Interface mutations in a minibinder designed against a Fic protein

The target is the filamentation induced by cAMP protein Fic, from Hyphomicrobiales.

Target sequence: MNASSRQRQFRRNWLSYVVLSIRAGTLLPGTPTIPDQIVDSRIPYFDALDAADLAWRKGRLDVSKMETLLGSLLAHQLAGFYRSVGGRLPE

Starting binder sequence: MSRKELRKEIKKVAKEIVKNPKNAKEILKKSKLAKLKSKLAYMFLGYHVARKFYKELDAVEKKYGKDSPEAKELREEHFEPLFIIMDRIA

Backbone model:
């Protein structure tokens, strides 16, 4: 892949990536959603971003703190989903 | 994973989490949703990097011009981490 083609693909994929991230958050069932929870409590999210930024400055891509945070937020969203259907899930 | 299989797994995992919330991390780890947690982490990190890049690029383009060496350098600086993140999501 030549440099010009890679640069054009990168810009298009980058925009698609932003849109996909937003849509992924809206495709999962349950409330509060992960974005809702982040807006409500921003400090752990910024801490997780800072940890990833620090690792990158040291030459490592390390998302483990963000993974841990998002795992707990996802669990909370899914628990809300289960409760909203009254504990009944269609078979 | 198909959408039908994803929907079933989400419902199963949601039930297990409500029944035993202190084990939610392990429940997610053992489920078919394990990779979803990691992909979400890369999606949010990529969103952060992309928003930061656009904010900085807008400022540099207003000050120096869209075709300026400063704007070109900034685009090249952000290419590597964004490419790596996108590869991890795919």
């Amino acid at each position: 892949m030549n440099a010009s083609s890679r640069q054009r693909q990168f810009r298009r994929n980058w925009l698609s990536y932003v849109v996909l991230s937003i849509r992924a958050g809206t495709l999962l069932p349950g409330t509060p959603t992960i974005p809702d929870q982040i807006v409500d409590s921003r400090i752990p999210y910024f801490d997780a971003l800072d940890a990833a930024d620090l690792a990158w400055r040291k030459g490592r891509l390390d998302v483990s703190k963000m993974e841990t945070l998002l795992g707990s937020l996802l669990a909370h969203q899914l628990a809300g989903f289960y409760r909203s259907v009254g504990g009944r899930l269609p078979e | 994973m198909s959408r039908k299989e994803l929907r079933k797994e989400i419902k199963k995992v949601a039930k297990e989490i409500v029944k035993n919330p202190k084990n939610a991390k392990e429940i997610l780890k053992k489920s078919k949703l394990a990779k979803l947690k990691s992909k979400l982490a890369y999606m949010f990190l990529g969103y952060h990097v992309a928003r930061k890049f656009y904010k900085e690029l807008d400022a540099v383009e207003k000050k120096y011009g869209k075709d300026s060496p400063e704007a070109k350098e900034l685009r090249e600086e952000h290419f590597e981490p964004l490419f790596i993140i996108m590869d991890r999501i795919a």

All structures and outcomes described here are computational predictions, and none comes from an experiment.

The first mutant is K11F/F44Y/A50L/I84A. In the starting binder, K11 (helix 1) lies against target F81, F44 (helix 3) against target I34, I38, Y45 and L70, A50 (helix 3) against target W14, and I84 (helix 4) against target W56. The mutant's predicted affinity comes out far behind that of the start, which is retained. No reliable binding pose emerges. An added hydroxyl in the largely nonpolar surroundings of binder position 44 could be costly, but the mutations cannot be separated.

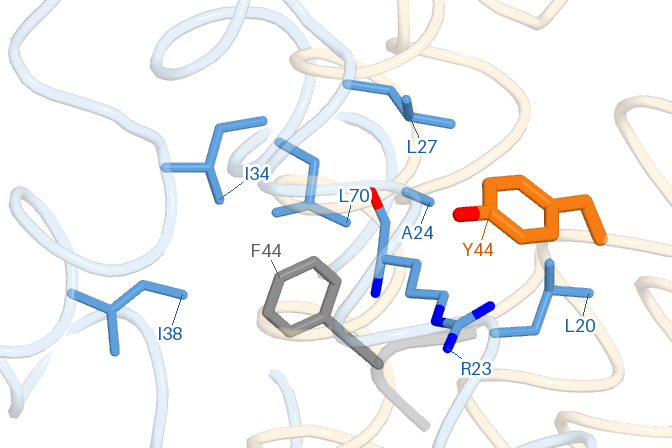
F44Y laid onto the starting pose near target I34, I38 and L70, with the old side chain gray, the new one orange and target residues blue. Here and below, any dashes link polar atoms that lie close in one sampled model; the text follows the consensus of the predictions, so the two can differ.

A14L/A41K/A50T/I84W also changes binder positions 50 and 84, together with A14 (helix 1), which touches target L78, and A41 (helix 3), which touches target V63, M66 and E67. Modelled binding is severely impaired, and the mutations are dropped. The binder cannot be placed with confidence. Every replacement is larger than the original, so crowding is a plausible cause.

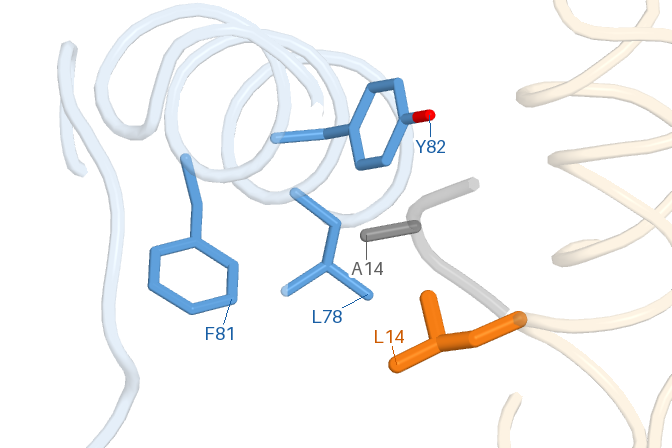
A14L laid onto the starting pose beside target L78, F81 and Y82.

K11F/K52R/Y54F replaces the binder lysine next to target F81 and two helix 3 residues: K52, which grazes target D53, and Y54, which rests on target L15. The predicted effect on target engagement is an improvement, and this becomes the best design so far. Binder F11 spreads across target F81, Y82, V85 and the G87 to L89 loop, R52 forms a salt bridge with target D53, and F54 meets target R11, W14 and L15. Binder H48 loses its hydrogen bond to target D53. Broader aromatic packing and the new charge pair may both contribute, and F11 is evidently tolerated in this combination.

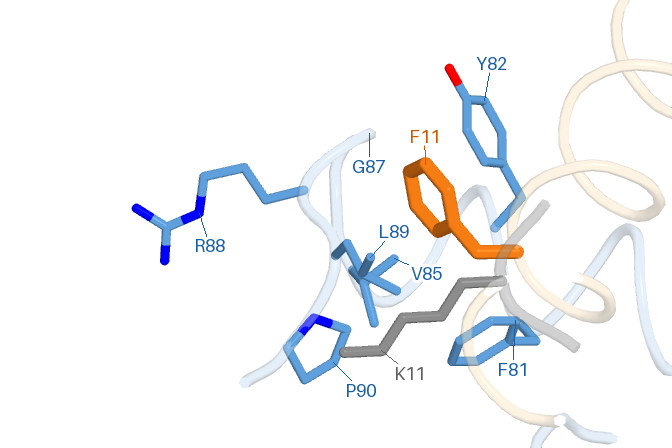
K11F among target F81, Y82, V85 and L89.

A14L/Y47F/L82V alters binder A14, beside target L78, Y47 (helix 3), against target V18 and I22, and L82 (helix 4), against target W14. The combination is expected to impair binding greatly and is not kept. The binder adopts a different pose, in which L14 and V82 have no stable partners and F47 lies on target L49 and M66, with a backbone hydrogen bond to target Y45. Added bulk at binder position 14 or lost bulk at 82 may disfavor the original arrangement.

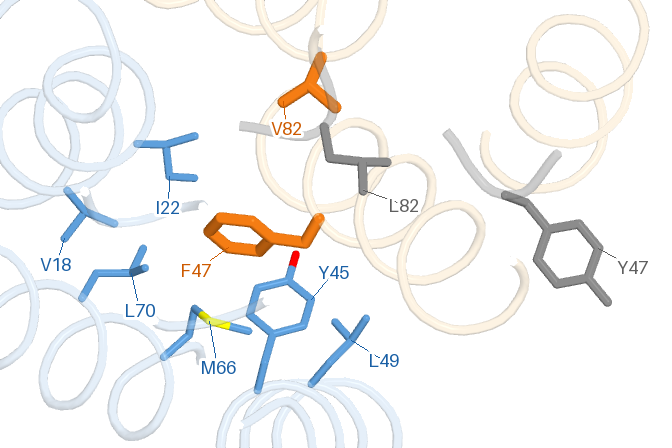
Y47F and L82V, with the earlier binder laid onto the new pose and target V18, I22, Y45, L49 and M66 drawn.

H48Q changes a helix 3 histidine that touches target L49. Next to the best design so far, this mutant is predicted to bind better, and it is carried forward. Binder Q48 keeps the contact with target L49, while the neighboring binder L45 gains target D53 and W56. The gain belongs to this one mutation, although its own contacts do not explain it. A flexible amide may let the helix settle more comfortably than a rigid ring does.

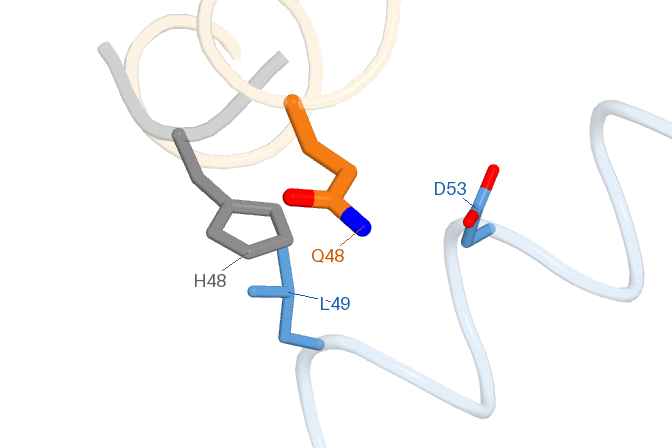
H48Q beside target L49 and D53.

Y47K puts lysine in place of the binder tyrosine resting on target V18. Its computed affinity falls far behind that of the best design so far, so tyrosine stays. The model finds no dependable pose. The likely difficulty is that a charged group must shed water to approach a nonpolar patch that offers nothing in return.

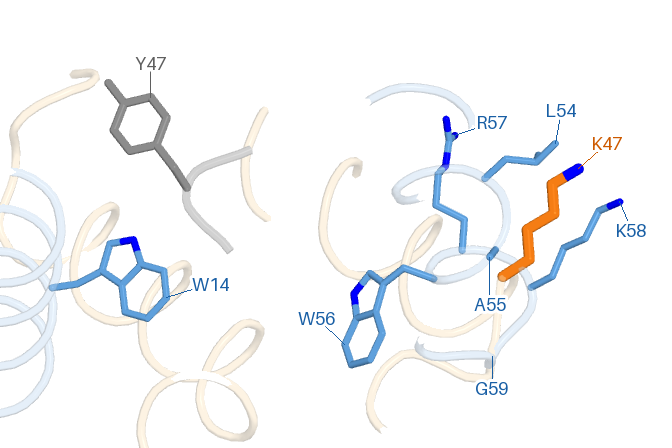
Y47K laid onto the earlier pose, with target W14, W56 and R57 drawn.

I10V/A41I/F44Y changes binder I10 (helix 1), which contacts target P29 and F81, A41, which contacts target V63, M66 and E67, and F44, now against target Y45 and L70. Predicted binding is strongly impaired, and the mutant is set aside. Its position on the target is unresolved. A branched side chain may not fit where binder A41 sits, and F44Y is again a possible contributor.

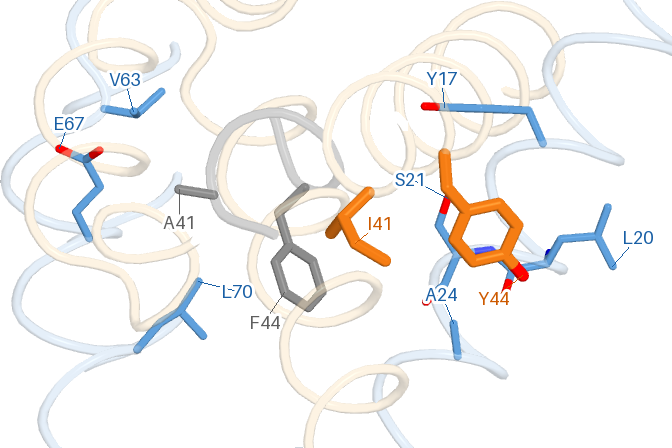
F44Y and A41I laid onto the earlier pose near target V63, E67 and L70.

In F11V/F44L/F54L/L57Y, three binder rings become aliphatic: F11, on target F81, Y82 and the adjoining loop, F44, on target Y45 and L70, and F54, on target F10 and R11. Binder L57 (helix 3) only brushes target Q7. Modelled engagement is reduced relative to the best design so far, which stands. Binder V11 retains only target F81 and L89, and L54 only target R11, whereas L44 adds target M66 and Y57 remains marginal. Thinner packing at binder positions 11 and 54 is the most apparent explanation.

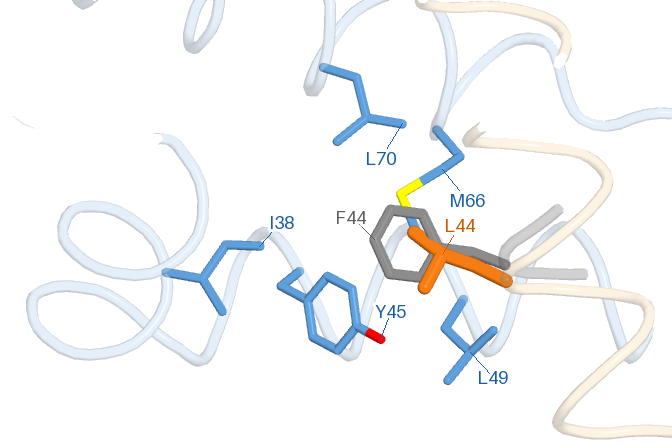
F44L among target Y45, M66 and L70.

L45M replaces a helix 3 leucine seated among target A52, D53, W56 and V63. The model indicates that this greatly impairs binding, and leucine is kept. Binder M45 still touches target A52 and V63 but exchanges target D53 and W56 for L49, and binder V49 also loses target W56. Since both side chains are hydrophobic, the site probably selects for the compact, branched shape of leucine.

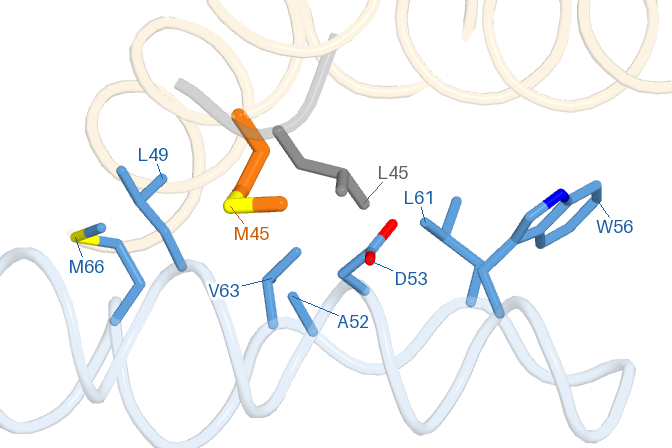
L45M among target L49, A52, D53, W56 and V63.

K8I/L28R/F44Y/L57H combines the tyrosine substitution facing target Y45 and L70 with a change at binder L28 (helix 2), which lies on target G71, L74 and A75. Binder K8 (helix 1) and L57 make only glancing contact with target L89 and Q7, respectively. This mutant is predicted to bind far worse than the best design so far and is discarded. No credible complex is obtained. Arginine seems poorly suited to that uncharged helix face, although F44Y confounds the comparison.

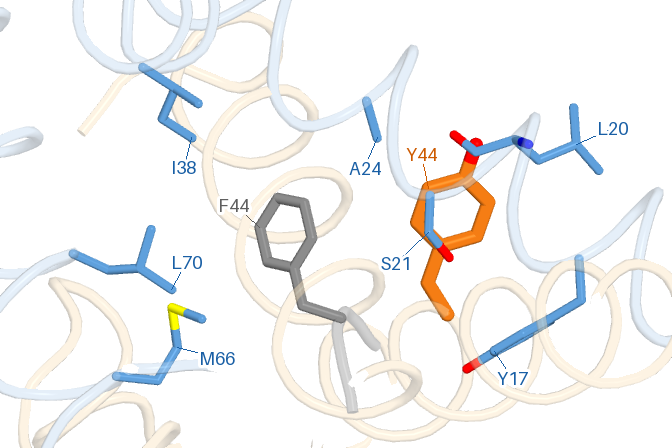
F44Y laid onto the earlier pose near target I38, M66 and L70.

K15A/A41E/I84V/R88Y alters binder K15 (helix 1), on target Y82, and A41, on target V63, M66 and E67. On helix 4, binder I84 skims target W56 and L61, and R88 leans on target L61. Predicted affinity comes out far behind, and none of the mutations is kept. The pose is too uncertain to assign contacts. Glutamate at binder position 41 would bring bulk and a like charge next to target E67, and bulk would also account for the earlier lysine and isoleucine results.

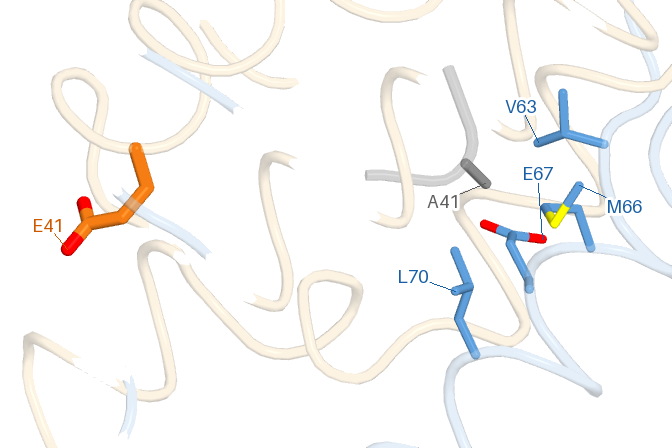
A41E laid onto the earlier pose beside target V63, M66 and E67.

F11H/V49L/R88F changes the binder ring covering target F81, Y82 and the adjoining loop, along with binder V49 (helix 3), on target W56, and binder R88, on target L61. Computed binding is heavily impaired, leaving the best design so far unchanged. No trustworthy pose is found. Histidine may be too polar for its site, or leucine too large beside target W56.

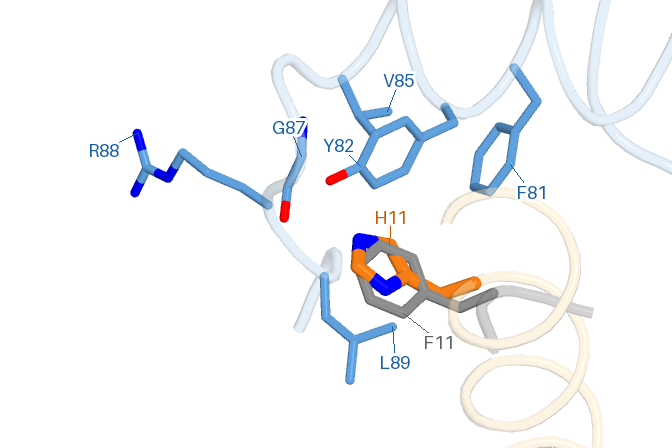
F11H with target F81, Y82, V85 and L89.

E61D/K66M/R75S/A90G involves more peripheral binder residues. E61 (helix 3) has no consistent partner, loop residue K66 lies near the like charge of target R8, R75 (helix 4) hydrogen bonds to target Q7, and terminal A90 grazes target Y17. The predicted effect is reduced engagement, and the mutant is dropped. Binder M66 lies against target R8, but D61, S75 and G90 make no lasting contact. Binder L45 and V49 both lose target W56, which, with the lost hydrogen bond, may outweigh any relief of repulsion.

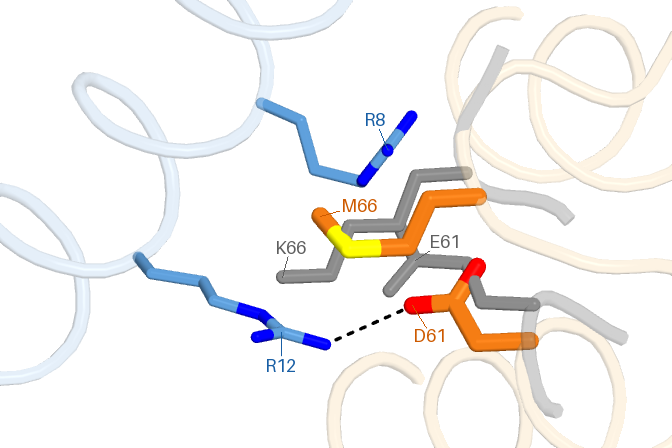
K66M and E61D near target R8 and R12, with the earlier binder laid onto the new pose.

K8E/L36S/S38N/Y47R changes binder K8, marginally in touch with target L89, and three helix 3 residues: L36, on target L28, S38, hydrogen bonded to target E67, and Y47, on target V18. These mutations are expected to weaken binding drastically and are not adopted. The binder has no well-defined placement. A positive charge at binder position 47 recalls Y47K, though the changes at 36 and 38 could also matter.

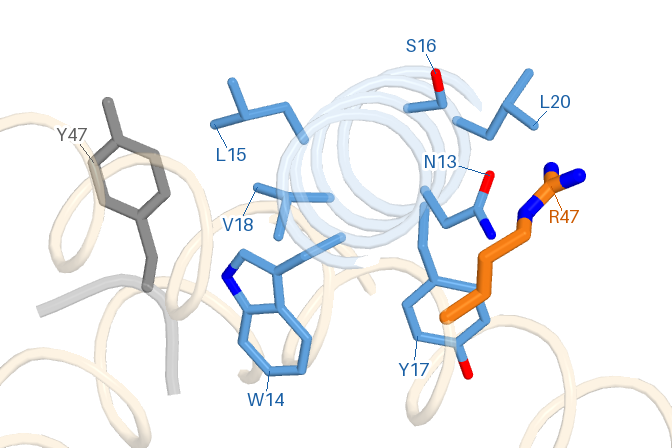
Y47R laid onto the earlier pose near target W14, Y17 and V18.

G46I/K66Q/F83I replaces binder G46 (helix 3), scarcely touching target W14, K66, near target R8, and F83 (helix 4), on target F10. The mutant is modelled to bind far worse than the best design so far, which is retained. Binder I46 meets target W14, Q66 hydrogen bonds to target S4, and I83 stays on target F10, but binder L45 loses target D53 and W56. The bulky I46 may push its neighbor out of place, and the same contacts disappear with L45M.

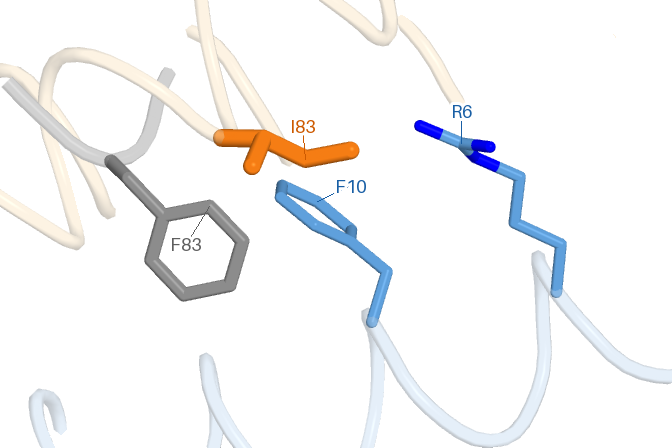
F83I beside target R6 and F10.

Y47V exchanges the binder tyrosine on target V18 for a small hydrophobic residue. Its predicted affinity comes out about even with the best design so far, which keeps tyrosine. Binder V47 still touches target V18. The ring therefore appears dispensable, suggesting that charge is the problem with lysine and arginine, and that the Y47F mutant may owe its result to A14L or L82V.

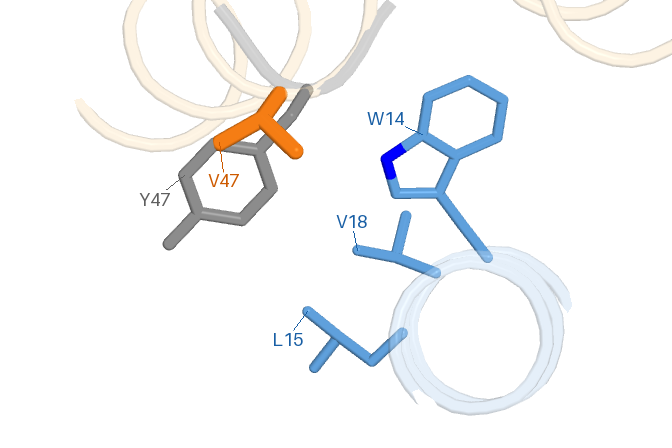
Y47V beside target W14, L15 and V18.

F44Q/G46A/A50G/R75F changes binder F44, on target Y45 and L70, G46 and A50, which respectively graze and rest on target W14, and R75, hydrogen bonded to target Q7. Predicted binding is improved, and all four mutations are carried forward. Binder Q44 hydrogen bonds to target Y45 and lies against target Y45 and M66. Binder A46 makes a backbone hydrogen bond with target W14, which G50 now hardly reaches. Binder F75 covers target R6, Q7 and F10, and binder E76 gains a salt bridge to target R6. Glutamine may place a polar group where it finds a partner, as the rigid tyrosine perhaps cannot, but the added helix 4 contacts could equally explain the gain.

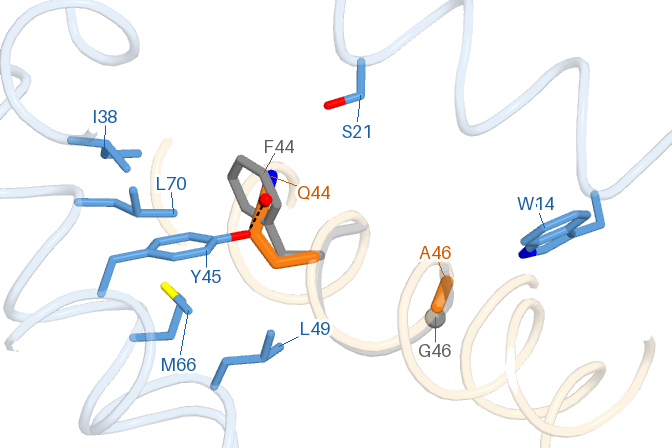
F44Q and G46A with target W14, Y45 and M66.

F11S/Q44F/F54Y/P81F shortens binder F11, on the patch around target F81, and reverts Q44, on target Y45 and M66, and F54, on target F10, R11 and W14. It also replaces binder P81 (helix 4), on target W56. Computed engagement is lower than for the best design so far, and the mutant is not kept. Binder S11 reaches only target L89. Binder F44 regains target I34, I38 and L70 but gives up its hydrogen bond, Y54 hydrogen bonds to the backbone of target R11, and binder F81 touches target D53 and W56. These gains probably fail to offset the packing lost at binder position 11.

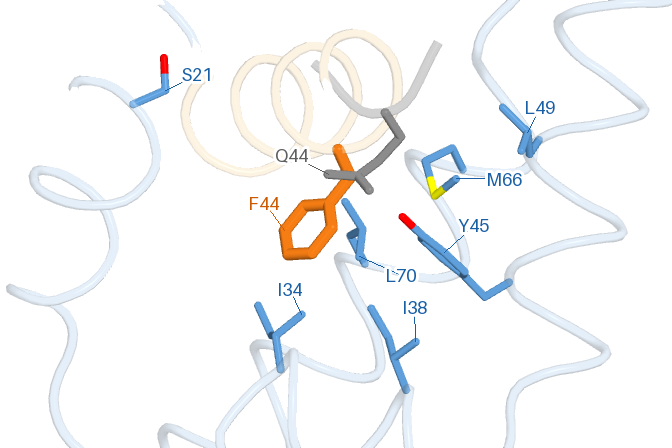
Q44F among target I34, I38, Y45 and L70.

F11S/L82M/I85N removes the same ring from the target F81 patch and changes two helix 4 residues, L82, on target F10 and W14, and I85, on target W56. The combination is predicted to impair binding severely and is discarded. No convincing pose remains. Making two separate hydrophobic contacts polar could explain this, although a contribution from methionine cannot be excluded.

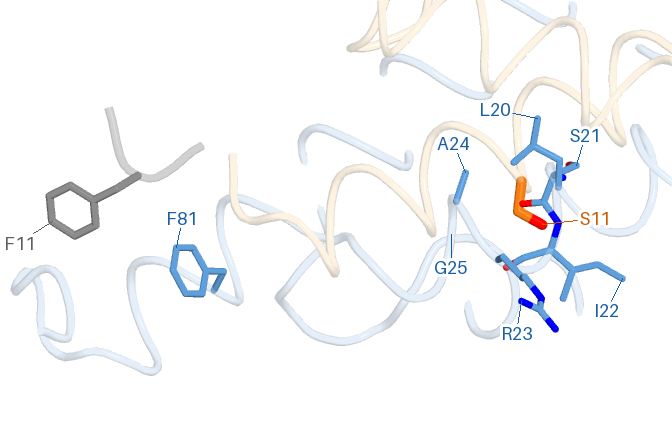
F11S laid onto the earlier pose, with target I22, G25 and F81 drawn.

The best design overall is K11F/F44Q/G46A/H48Q/A50G/K52R/Y54F/R75F. It is predicted to bind far better than the start, and its interface is modelled with confidence.

Final binder sequence: MSRKELRKEIFKVAKEIVKNPKNAKEILKKSKLAKLKSKLAYMQLAYQVGRRFFKELDAVEKKYGKDSPEAKELFEEHFEPLFIIMDRIA

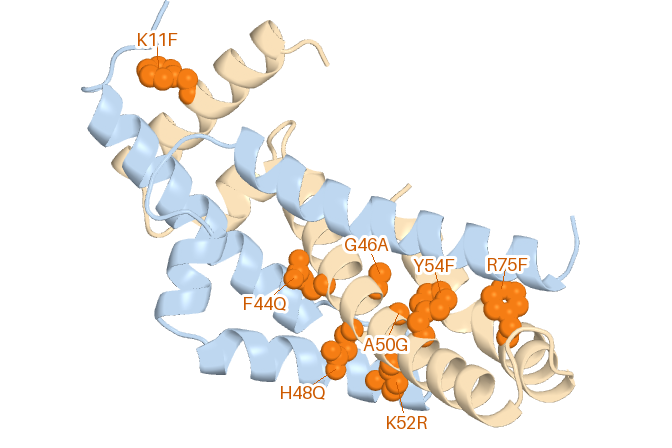
The final complex, with the target pale blue, the binder pale orange and side chains that differ from the start as orange spheres.

The predictions favor a broad hydrophobic interface centered on binder helix 3, with a few well-paired polar groups. Single mutations give the firmest guidance: leucine over methionine at binder position 45, beside target W56, glutamine over histidine at 48, and an uncharged tyrosine or valine at 47, against target V18. Combined mutations support phenylalanine at binder position 11 for the target F81 patch and at 54 and 75 around target F10, glutamine at 44 for target Y45, and arginine at 52 for target D53. They also suggest keeping binder positions 14, 41, 46 and 50 small, and 28, 82 and 85 hydrophobic. The predictions disfavor positive charge at binder position 47 and, less certainly, tyrosine at 44, small or polar replacements for F11, and changes that draw binder L45 away from target D53 and W56.